Engineer: The target is a putative oxidoreductase from Actinomycetes, possibly a single domain of it: MATSVELLGPIREVGLPEGRIRYHERGEGPPIVFVHGIIANADVWRHIVPALAQRYRCITPDWPLGEHVLPMRVGTDFSLFGLADLVDRMLAALVLNEVTMVGNDTGGAICQAVAALHPKRLARLVLTPCEAFDNFLPLPIKHLQMFGRTPAGLMGASR

The starting nanobody, numbered sequentially along its chain, is: QVQLVETGGGLVQAGGSLRLSCAASGNISSFNFVGWYRQAPGKQRELVAAILRSGETGYADSVQGRFTISRDNAKNAVYLQMNSLTPEDTAVYFCNALLVVEIIEGRFYNYWGQGTQVTVSS

In silico complex, binder last:
């Protein structure tokens, strides 16, 4: 059985005003930040990150949505808008730009809120259903692999 | 070209109510996320309410329980019902709509209305 570190890369942490966020990082290239749904963690991405990490810098945080290990500071805003602000703060702390955000279910809602509130660091959104990841690469993720090989894919950002 | 038009702003006494409307030139139900933002003089613009295509809604803490966002597909509009208004709700209110262009490219576009003034007197 491959471990989360073997599939998603080494564990890292970043300190934010809301608390510390644990994340995996694997690969080099244009950044992809993954947003899992409620009652989940970074491990939901274990079947797709190894392929994408061949061409992308894949960042898979454990967002504070129920299965995160590191507690958030008391008073943290866990509303949709508060979580969108948290995501943007992490992007800023890691100095990320031209980010592709990938989200499923509640994570997809958060990604949309980030794009509405904080579009500046984002290039693309990929909104996927969660069960599509277990057996094969979902269609939107396959298109990310294609875009990573062409300048048009990298330059397809909107604001 | 999508156009958004806000109506329903105006002057109201504290404790009163207003209903803002956001009409779109295209089909409002096609947007992934429709939000109401406000900007008071000297302050940054803030998102106060949003409704997703799924019907899921979100609110800022400052308006939770007083404001209600809704979508009426028959009238092709998104509404913001604002109750129990206070002078701190005074701002220009903007409608925003996010379109995520199909999964192939992942492009997204934000569209903005011109804004409507809401003034709450004490």
């Amino acid at each position: 059985m491959a471990t989360s570190v073997e599939l998603l890369g080494p564990i890292r942490e970043v300190g934010l005003p809301e608390g510390r966020i644990r994340y995996h990082e694997r690969g080099e290239g244009p950044p992809i930040v993954f947003v899992h749904g409620i009652i989940a963690n970074a491990d939901v991405w274990r079947h797709i990150v190894p392929a994408l990490a061949q061409r992308y810098r894949c960042i898979t945080p454990d967002w504070p949505l129920g299965e995160h290990v590191l507690p958030m500071r008391v008073g943290t805003d866990f509303s949709l808008f508060g979580l969108a602000d948290l995501v943007d703060r992490m992007l800023a702390a890691l100095v990320l730009n031209e980010v592709t955000m990938v989200g499923n279910d509640t994570g997809g809602a958060i990604c949309q809120a980030v794009a509405a509130l904080h579009p500046k660091r984002l290039a693309r959104l990929v909104l996927t259903p969660c069960e599509a990841f277990d057996n094969f690469l979902p269609l939107p993720i396959k298109h990310l692999q294609m875009f990573g090989r062409t300048p048009a894919g990298l330059m397809g950002a909107s604001r | 070209q999508v156009q958004l038009v806000e109506t329903g702003g105006g002057l109201v006494q504290a404790g009163g109510s207003l209903r803002l409307s956001c009409a779109a030139s295209g089909n409002i139900s096609s947007f992934n996320f429709v939000g109401w933002y406000r900007q008071a003089p000297g302050k940054q613009r803030e998102l106060v309410a949003a409704i997703l295509r799924s019907g899921e809604t979100g609110y800022a803490d400052s308006v939770q329980g007083r404001f209600t966002i809704s979508r009426d597909n028959a009238k092709n509009a998104v509404y913001l019902q604002m109750n129990s208004l206070t002078p701190e709700d005074t701002a220009v209110y903007f409608c925003n709509a996010l379109l995520v262009v199909e999964i192939i490219e992942g492009r997204f576009y934000n569209y903005w209305g011109q804004g409507t003034q809401v003034t709450v007197s004490s």

Analyst: Every structure and binding change here is a model's prediction, not a measurement.

Engineer: The nanobody's R107, in CDR3, has no steady contact with the target. What is the expected affinity change for R107N?

Analyst: A decrease. The asparagine only grazes the target's R124, and the contacts don't explain the loss. The starting design remains the parent, the best so far.

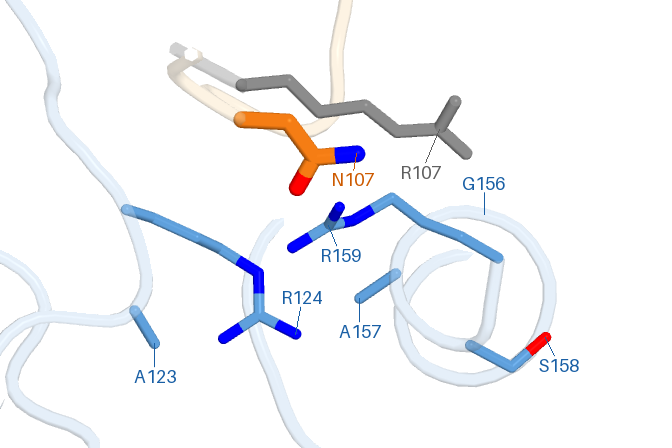
R107N near the target's A123 and R124, with the old side chain gray, the new one orange and target residues blue. Here and below, any dashes link polar atoms that lie close in one sampled model; some don't hold up in repeat predictions, and the text doesn't count them.

Engineer: Consider N32V/G58A/F108Y. N32 in CDR1 brushes the target's Q112 and L127, G58 in CDR2 brushes its F81, and F108 in CDR3 packs against its A115, P119 and L122 through L125. Does this raise, lower or preserve predicted binding?

Analyst: It lowers it sharply, leaving no reliable pose. F108 has the most contacts to lose, but the three replacements can't be separated.

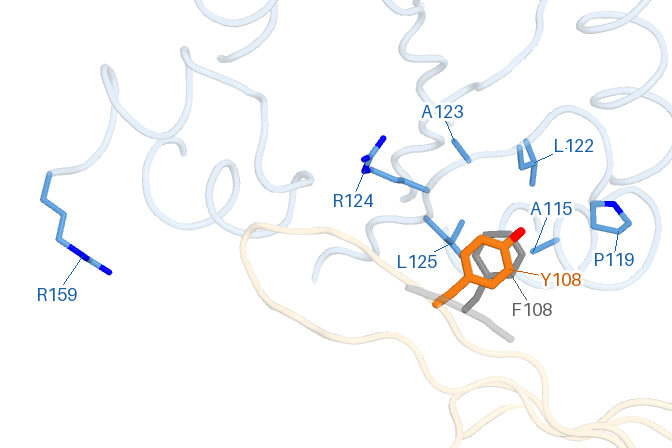
F108Y among the target's A115, P119 and L122 through L125.

Engineer: V34M/R107K/F108Y changes that phenylalanine along with V34 in CDR1 and R107, neither in steady contact. Which is predicted to bind more tightly, mutant or parent?

Analyst: The parent, by far. Again the model can't place the mutant confidently. The shared F108Y is a suspect, though it isn't isolated here.

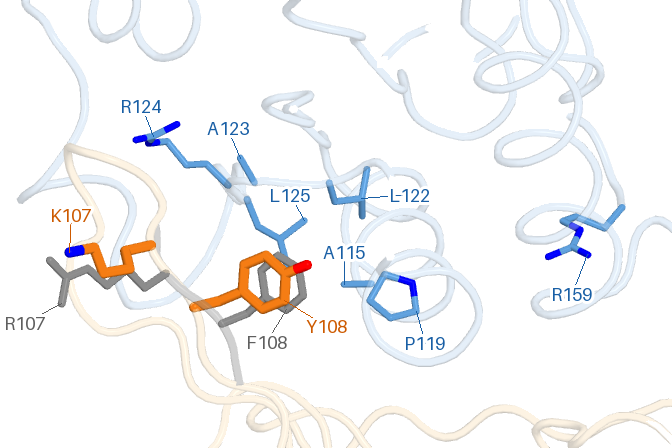
F108Y and R107K near the target's P119, A123 and R124.

Engineer: In G58P/Y59R/I103L, the first two residues, in CDR2, lightly touch the target's F81, while I103 in CDR3 rests on its L139 and P140. Is predicted binding stronger or weaker?

Analyst: Weaker. The pose shifts, P58 meets the target's L80, and R59 still only skims F81. L103 holds no steady contact, and the nanobody's A50 comes off F81. The lost packing may outweigh the gain.

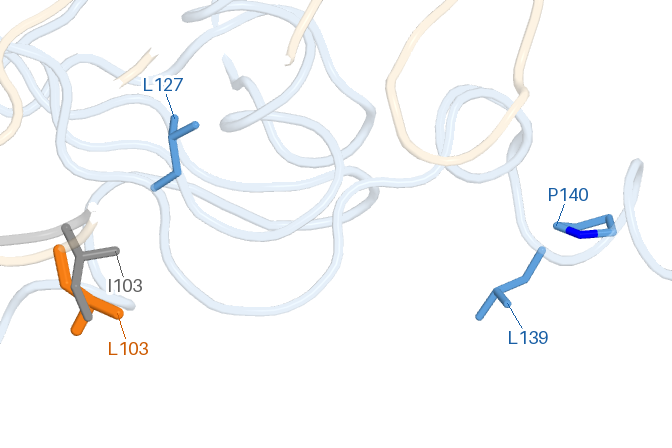
I103L with the target's L127, L139 and P140.

Engineer: N110 in CDR3 hydrogen-bonds to the backbone of the target's A115. What affinity change is expected for N110I?

Analyst: A large decrease, with no dependable pose. Isoleucine's side chain can't hydrogen-bond, so this probably removes a polar anchor on the target's helix.

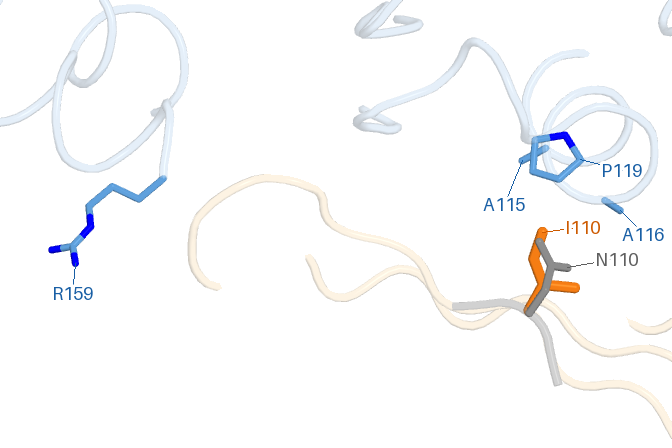
N110I beside the target's A115, A116 and P119.

Engineer: Consider Y59F/I103V/N110G, at residues touching the target's F81, its L139 and P140, and its A115, respectively. Does it raise, lower or preserve predicted binding?

Analyst: It lowers it greatly, and no confident pose emerges. Glycine also lacks the amide at 110, which fits the anchor idea, but the other replacements may contribute.

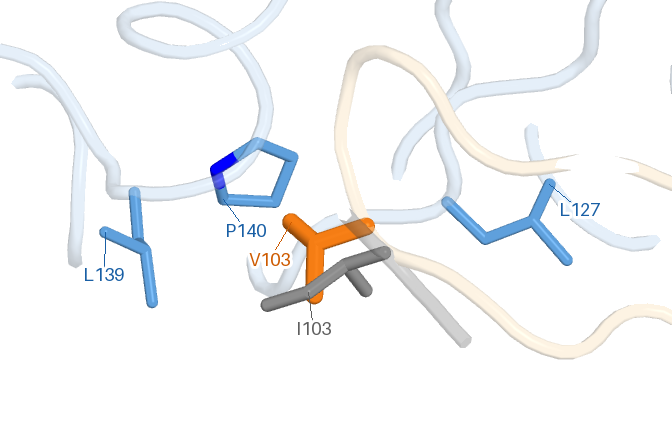
I103V with the target's L127, L139 and P140.

Engineer: Next is L52W/G58A/V100I. L52 in CDR2 sits against the target's A109, G58 grazes its F81, and V100 in CDR3 lies on its L125. Does mutant or parent bind more tightly in the model?

Analyst: The mutant, which becomes the parent. In a shifted pose, W52 covers the target's L80, A109 and Q112 and hydrogen-bonds to the A109 backbone. A58 packs against F81, and I100 reaches L127 as well as L125. Each larger side chain plausibly buries more nonpolar surface, though none can be credited alone.

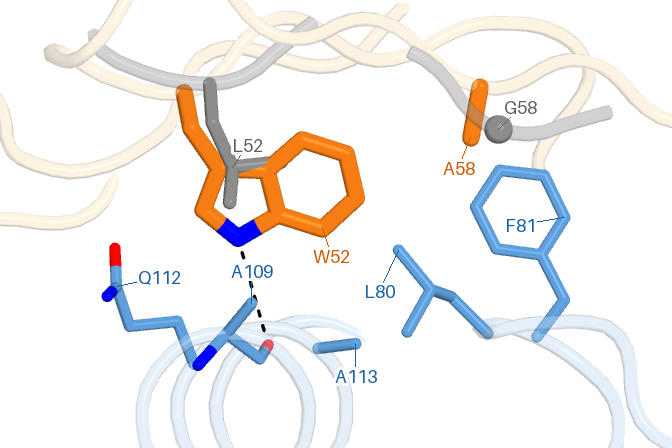
L52W and G58A near the target's L80, F81, A109 and Q112.

Engineer: L98F/E105T/G106H lies entirely in CDR3. L98 contacts the target's Q112 and A115, E105 brushes its R124 and H143, and G106 shares a backbone hydrogen bond with its L125. Is predicted binding stronger or weaker?

Analyst: Much weaker, without a trustworthy pose. Histidine might disturb the backbone pairing, or phenylalanine might crowd the helix; this mutant can't distinguish them.

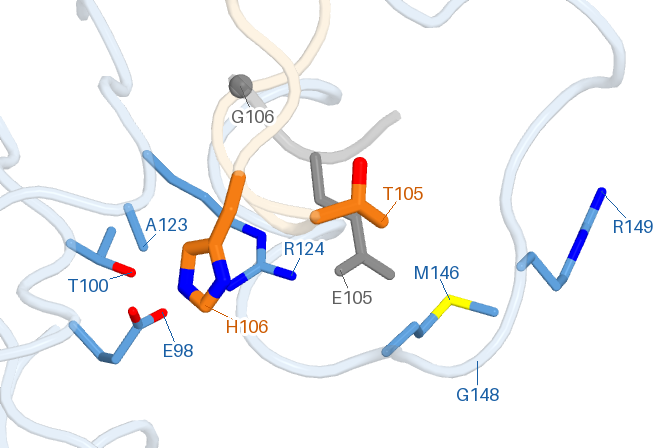
G106H and E105T near the target's A123, R124 and M146.

Engineer: In N27W/I100N/E102F, I100 lies on the target's L125 and L127, while N27 in CDR1 and E102 in CDR3 have no stable partners. What is the expected affinity change?

Analyst: A steep decrease, and the pose becomes uncertain. A polar amide against two leucines is a plausible cause, although two new aromatics arrive with it.

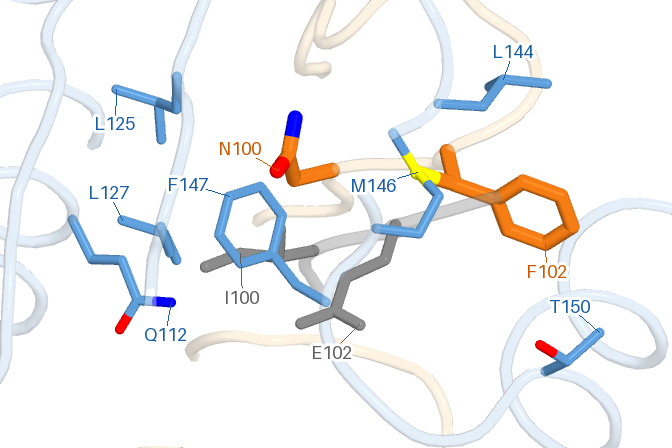
I100N and E102F with the target's L125, L127 and F147.

Engineer: Consider N27W/I104L/Y109L. I104 in CDR3 just reaches the target's R124; N27 and CDR3's Y109 make no steady contact. Does it raise, lower or preserve predicted binding?

Analyst: It lowers it heavily. The pose moves and none of the new residues engages steadily, though the nanobody's E105 gains a backbone hydrogen bond to R124. The contacts leave the drop unexplained.

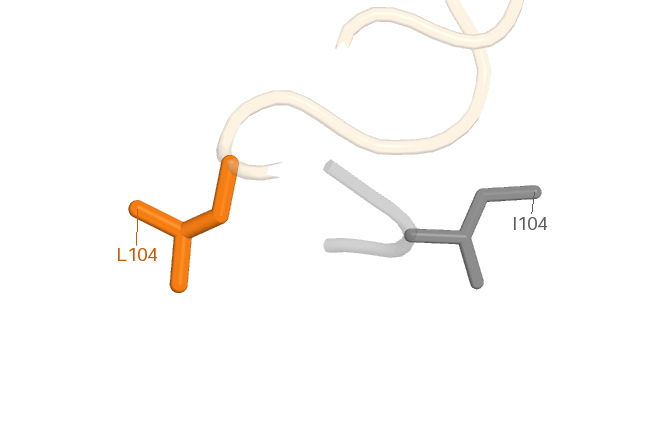
I104L, with no target residue close enough to be drawn.

Engineer: In the current parent, I103 no longer has a steady contact. Which is predicted to bind more tightly, I103V or the parent?

Analyst: Neither; they look equivalent, and the parent stays. The pose shifts, but valine finds no partner either. Removing a carbon from an unengaged side chain apparently costs little.

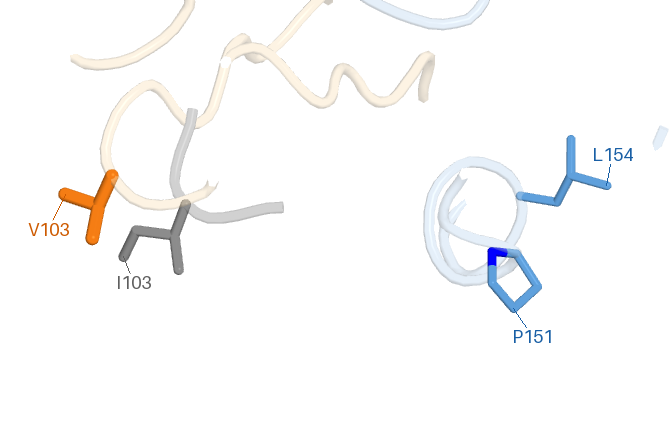
I103V near the target's P151 and L154.

Engineer: The nanobody's A58 packs against the target's F81. Is predicted binding stronger or weaker with A58P?

Analyst: Far weaker, with no convincing pose. Proline restricts the backbone and removes its amide hydrogen, which may distort this part of CDR2. The earlier mutant carrying P58 also lost ground, though it kept a pose.

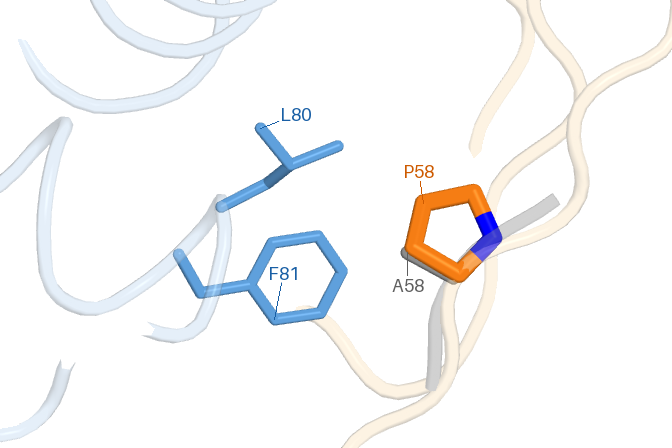
A58P beside the target's L80 and F81.

Engineer: The nanobody's F108 still nestles among the target's A115, P119 and L122 through L125. What is the expected affinity change for F108G?

Analyst: A large decrease, and the model no longer settles on a pose. Losing the ring presumably empties the pocket between helix and strand, and glycine may also loosen CDR3.

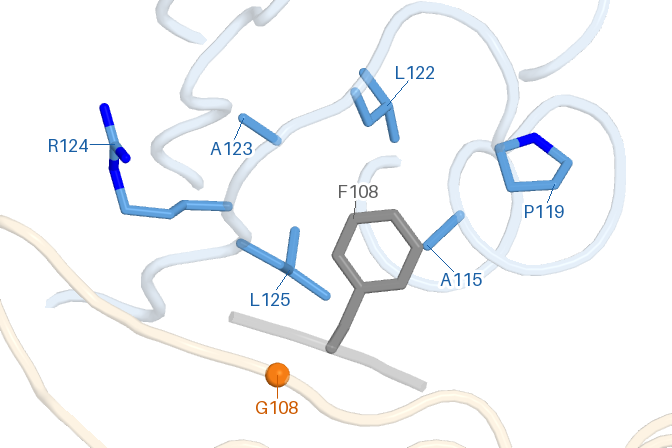
F108G among the target's A115, P119 and L122 through L125.

Engineer: Consider F108Y alone, in that same pocket. Does it raise, lower or preserve predicted binding?

Analyst: It lowers it greatly. In a shifted pose, tyrosine keeps the target's A115 and A123 through L125 but loses P119 and L122. The pocket seems to need a ring yet lack room or a partner for a hydroxyl. That could also explain both earlier mutants containing F108Y.

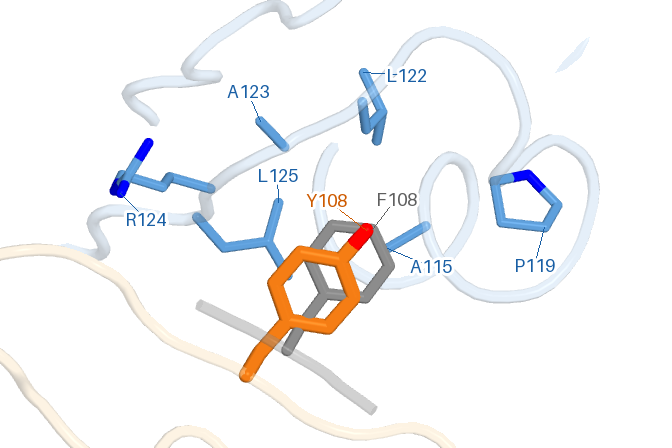
F108Y with the target's A115, P119 and L122 through L125.

Engineer: E56 in CDR2 has no consistent contact. Does E56M or the parent bind more tightly in the model?

Analyst: E56M, and it is carried forward. The pose adjusts, and methionine settles against the target's L80. A flexible nonpolar chain likely suits that leucine better than a carboxylate, extending the patch covered by the nanobody's W52.

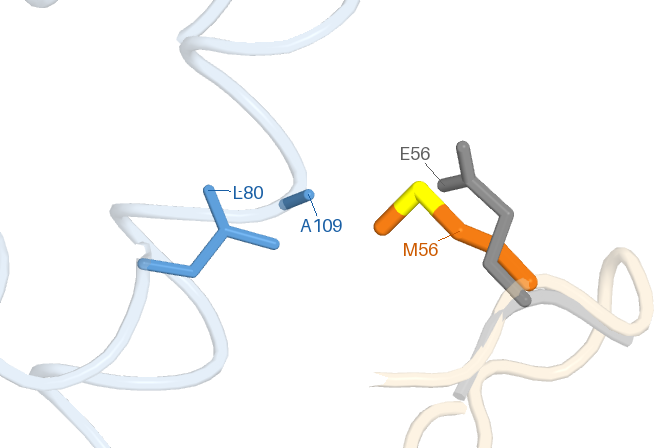
E56M near the target's L80 and A109.

Engineer: In this parent, the nanobody's I104 touches nothing steadily. Is predicted binding stronger or weaker with I104K?

Analyst: Stronger, making it the new parent. Lysine only grazes the target's R124, and the nanobody's R107 now sits near that same arginine, positive beside positive. These contacts don't explain the gain. Perhaps an exposed loop position simply suits lysine better.

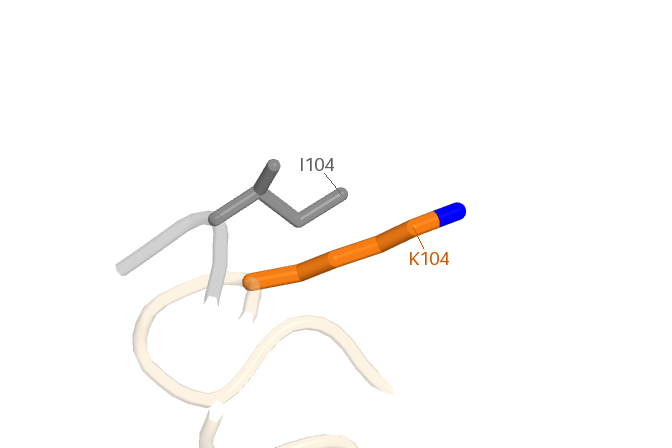
I104K, with no target residue near enough to be shown.

Engineer: F33 in CDR1 lies against the target's A113 and A116. What affinity change is expected for F33Y?

Analyst: A large decrease. Tyrosine keeps both alanine contacts, but the nanobody's framework residue Y37 loses its hydrogen bond to the A116 backbone. The added hydroxyl may disturb how the two surfaces seat together.

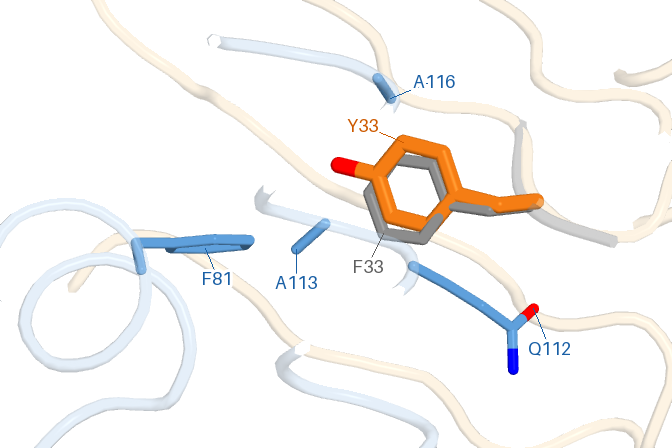
F33Y with the target's F81, Q112, A113 and A116.

Engineer: Consider I100L, where the isoleucine rests on the target's L125 and L127. Does it raise, lower or preserve predicted binding?

Analyst: It lowers it sharply, although leucine touches the same residues, so the contacts give no explanation. Valine and isoleucine both branch next to the backbone, which may support the shape CDR3 needs here.

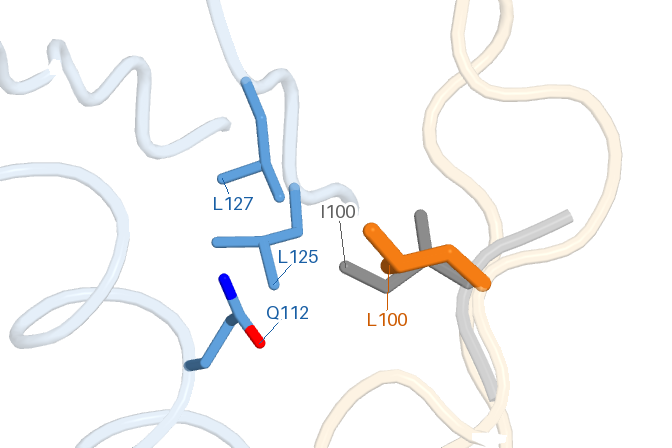
I100L beside the target's Q112, L125 and L127.

Engineer: Which design is best overall?

Analyst: The one carrying L52W/E56M/G58A/V100I/I104K, with a confidently modelled interface and far better predicted binding than the start: QVQLVETGGGLVQAGGSLRLSCAASGNISSFNFVGWYRQAPGKQRELVAAIWRSGMTAYADSVQGRFTISRDNAKNAVYLQMNSLTPEDTAVYFCNALLIVEIKEGRFYNYWGQGTQVTVSS

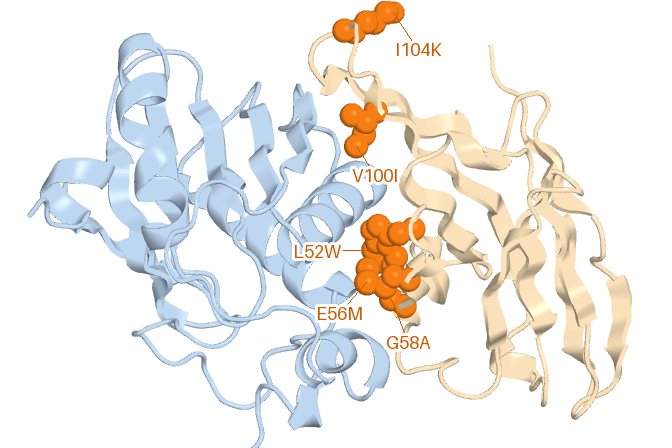
The final complex, with the target pale blue, the nanobody pale orange and side chains that differ from the start as orange spheres.

Engineer: What does this target want from a binder?

Analyst: The predictions favor nonpolar coverage of its helices and neighboring strand, secured by hydrogen bonds to its backbone. Around the target's L80, F81 and A109, they favor W52, M56 and A58 on the nanobody, supported by L47 and A50, though only M56 was isolated as a gain. Along the helix from Q112 to A116, they favor keeping the nanobody's F33 and L98 for packing, and Y37 and N110 for hydrogen bonds.

On the strand side, the nanobody's F108 fills the pocket by the target's P119 and L122, I100 covers L125 and L127, and G106 pairs with the L125 backbone. Position 103 tolerates valine, and 104 prefers lysine to isoleucine. The predictions argue against tyrosine at 33 or 108, glycine at 108, proline at 58, leucine at 100, asparagine at 107 and losing the amide at 110. Where the fit is close, even a conservative replacement can be costly in the model.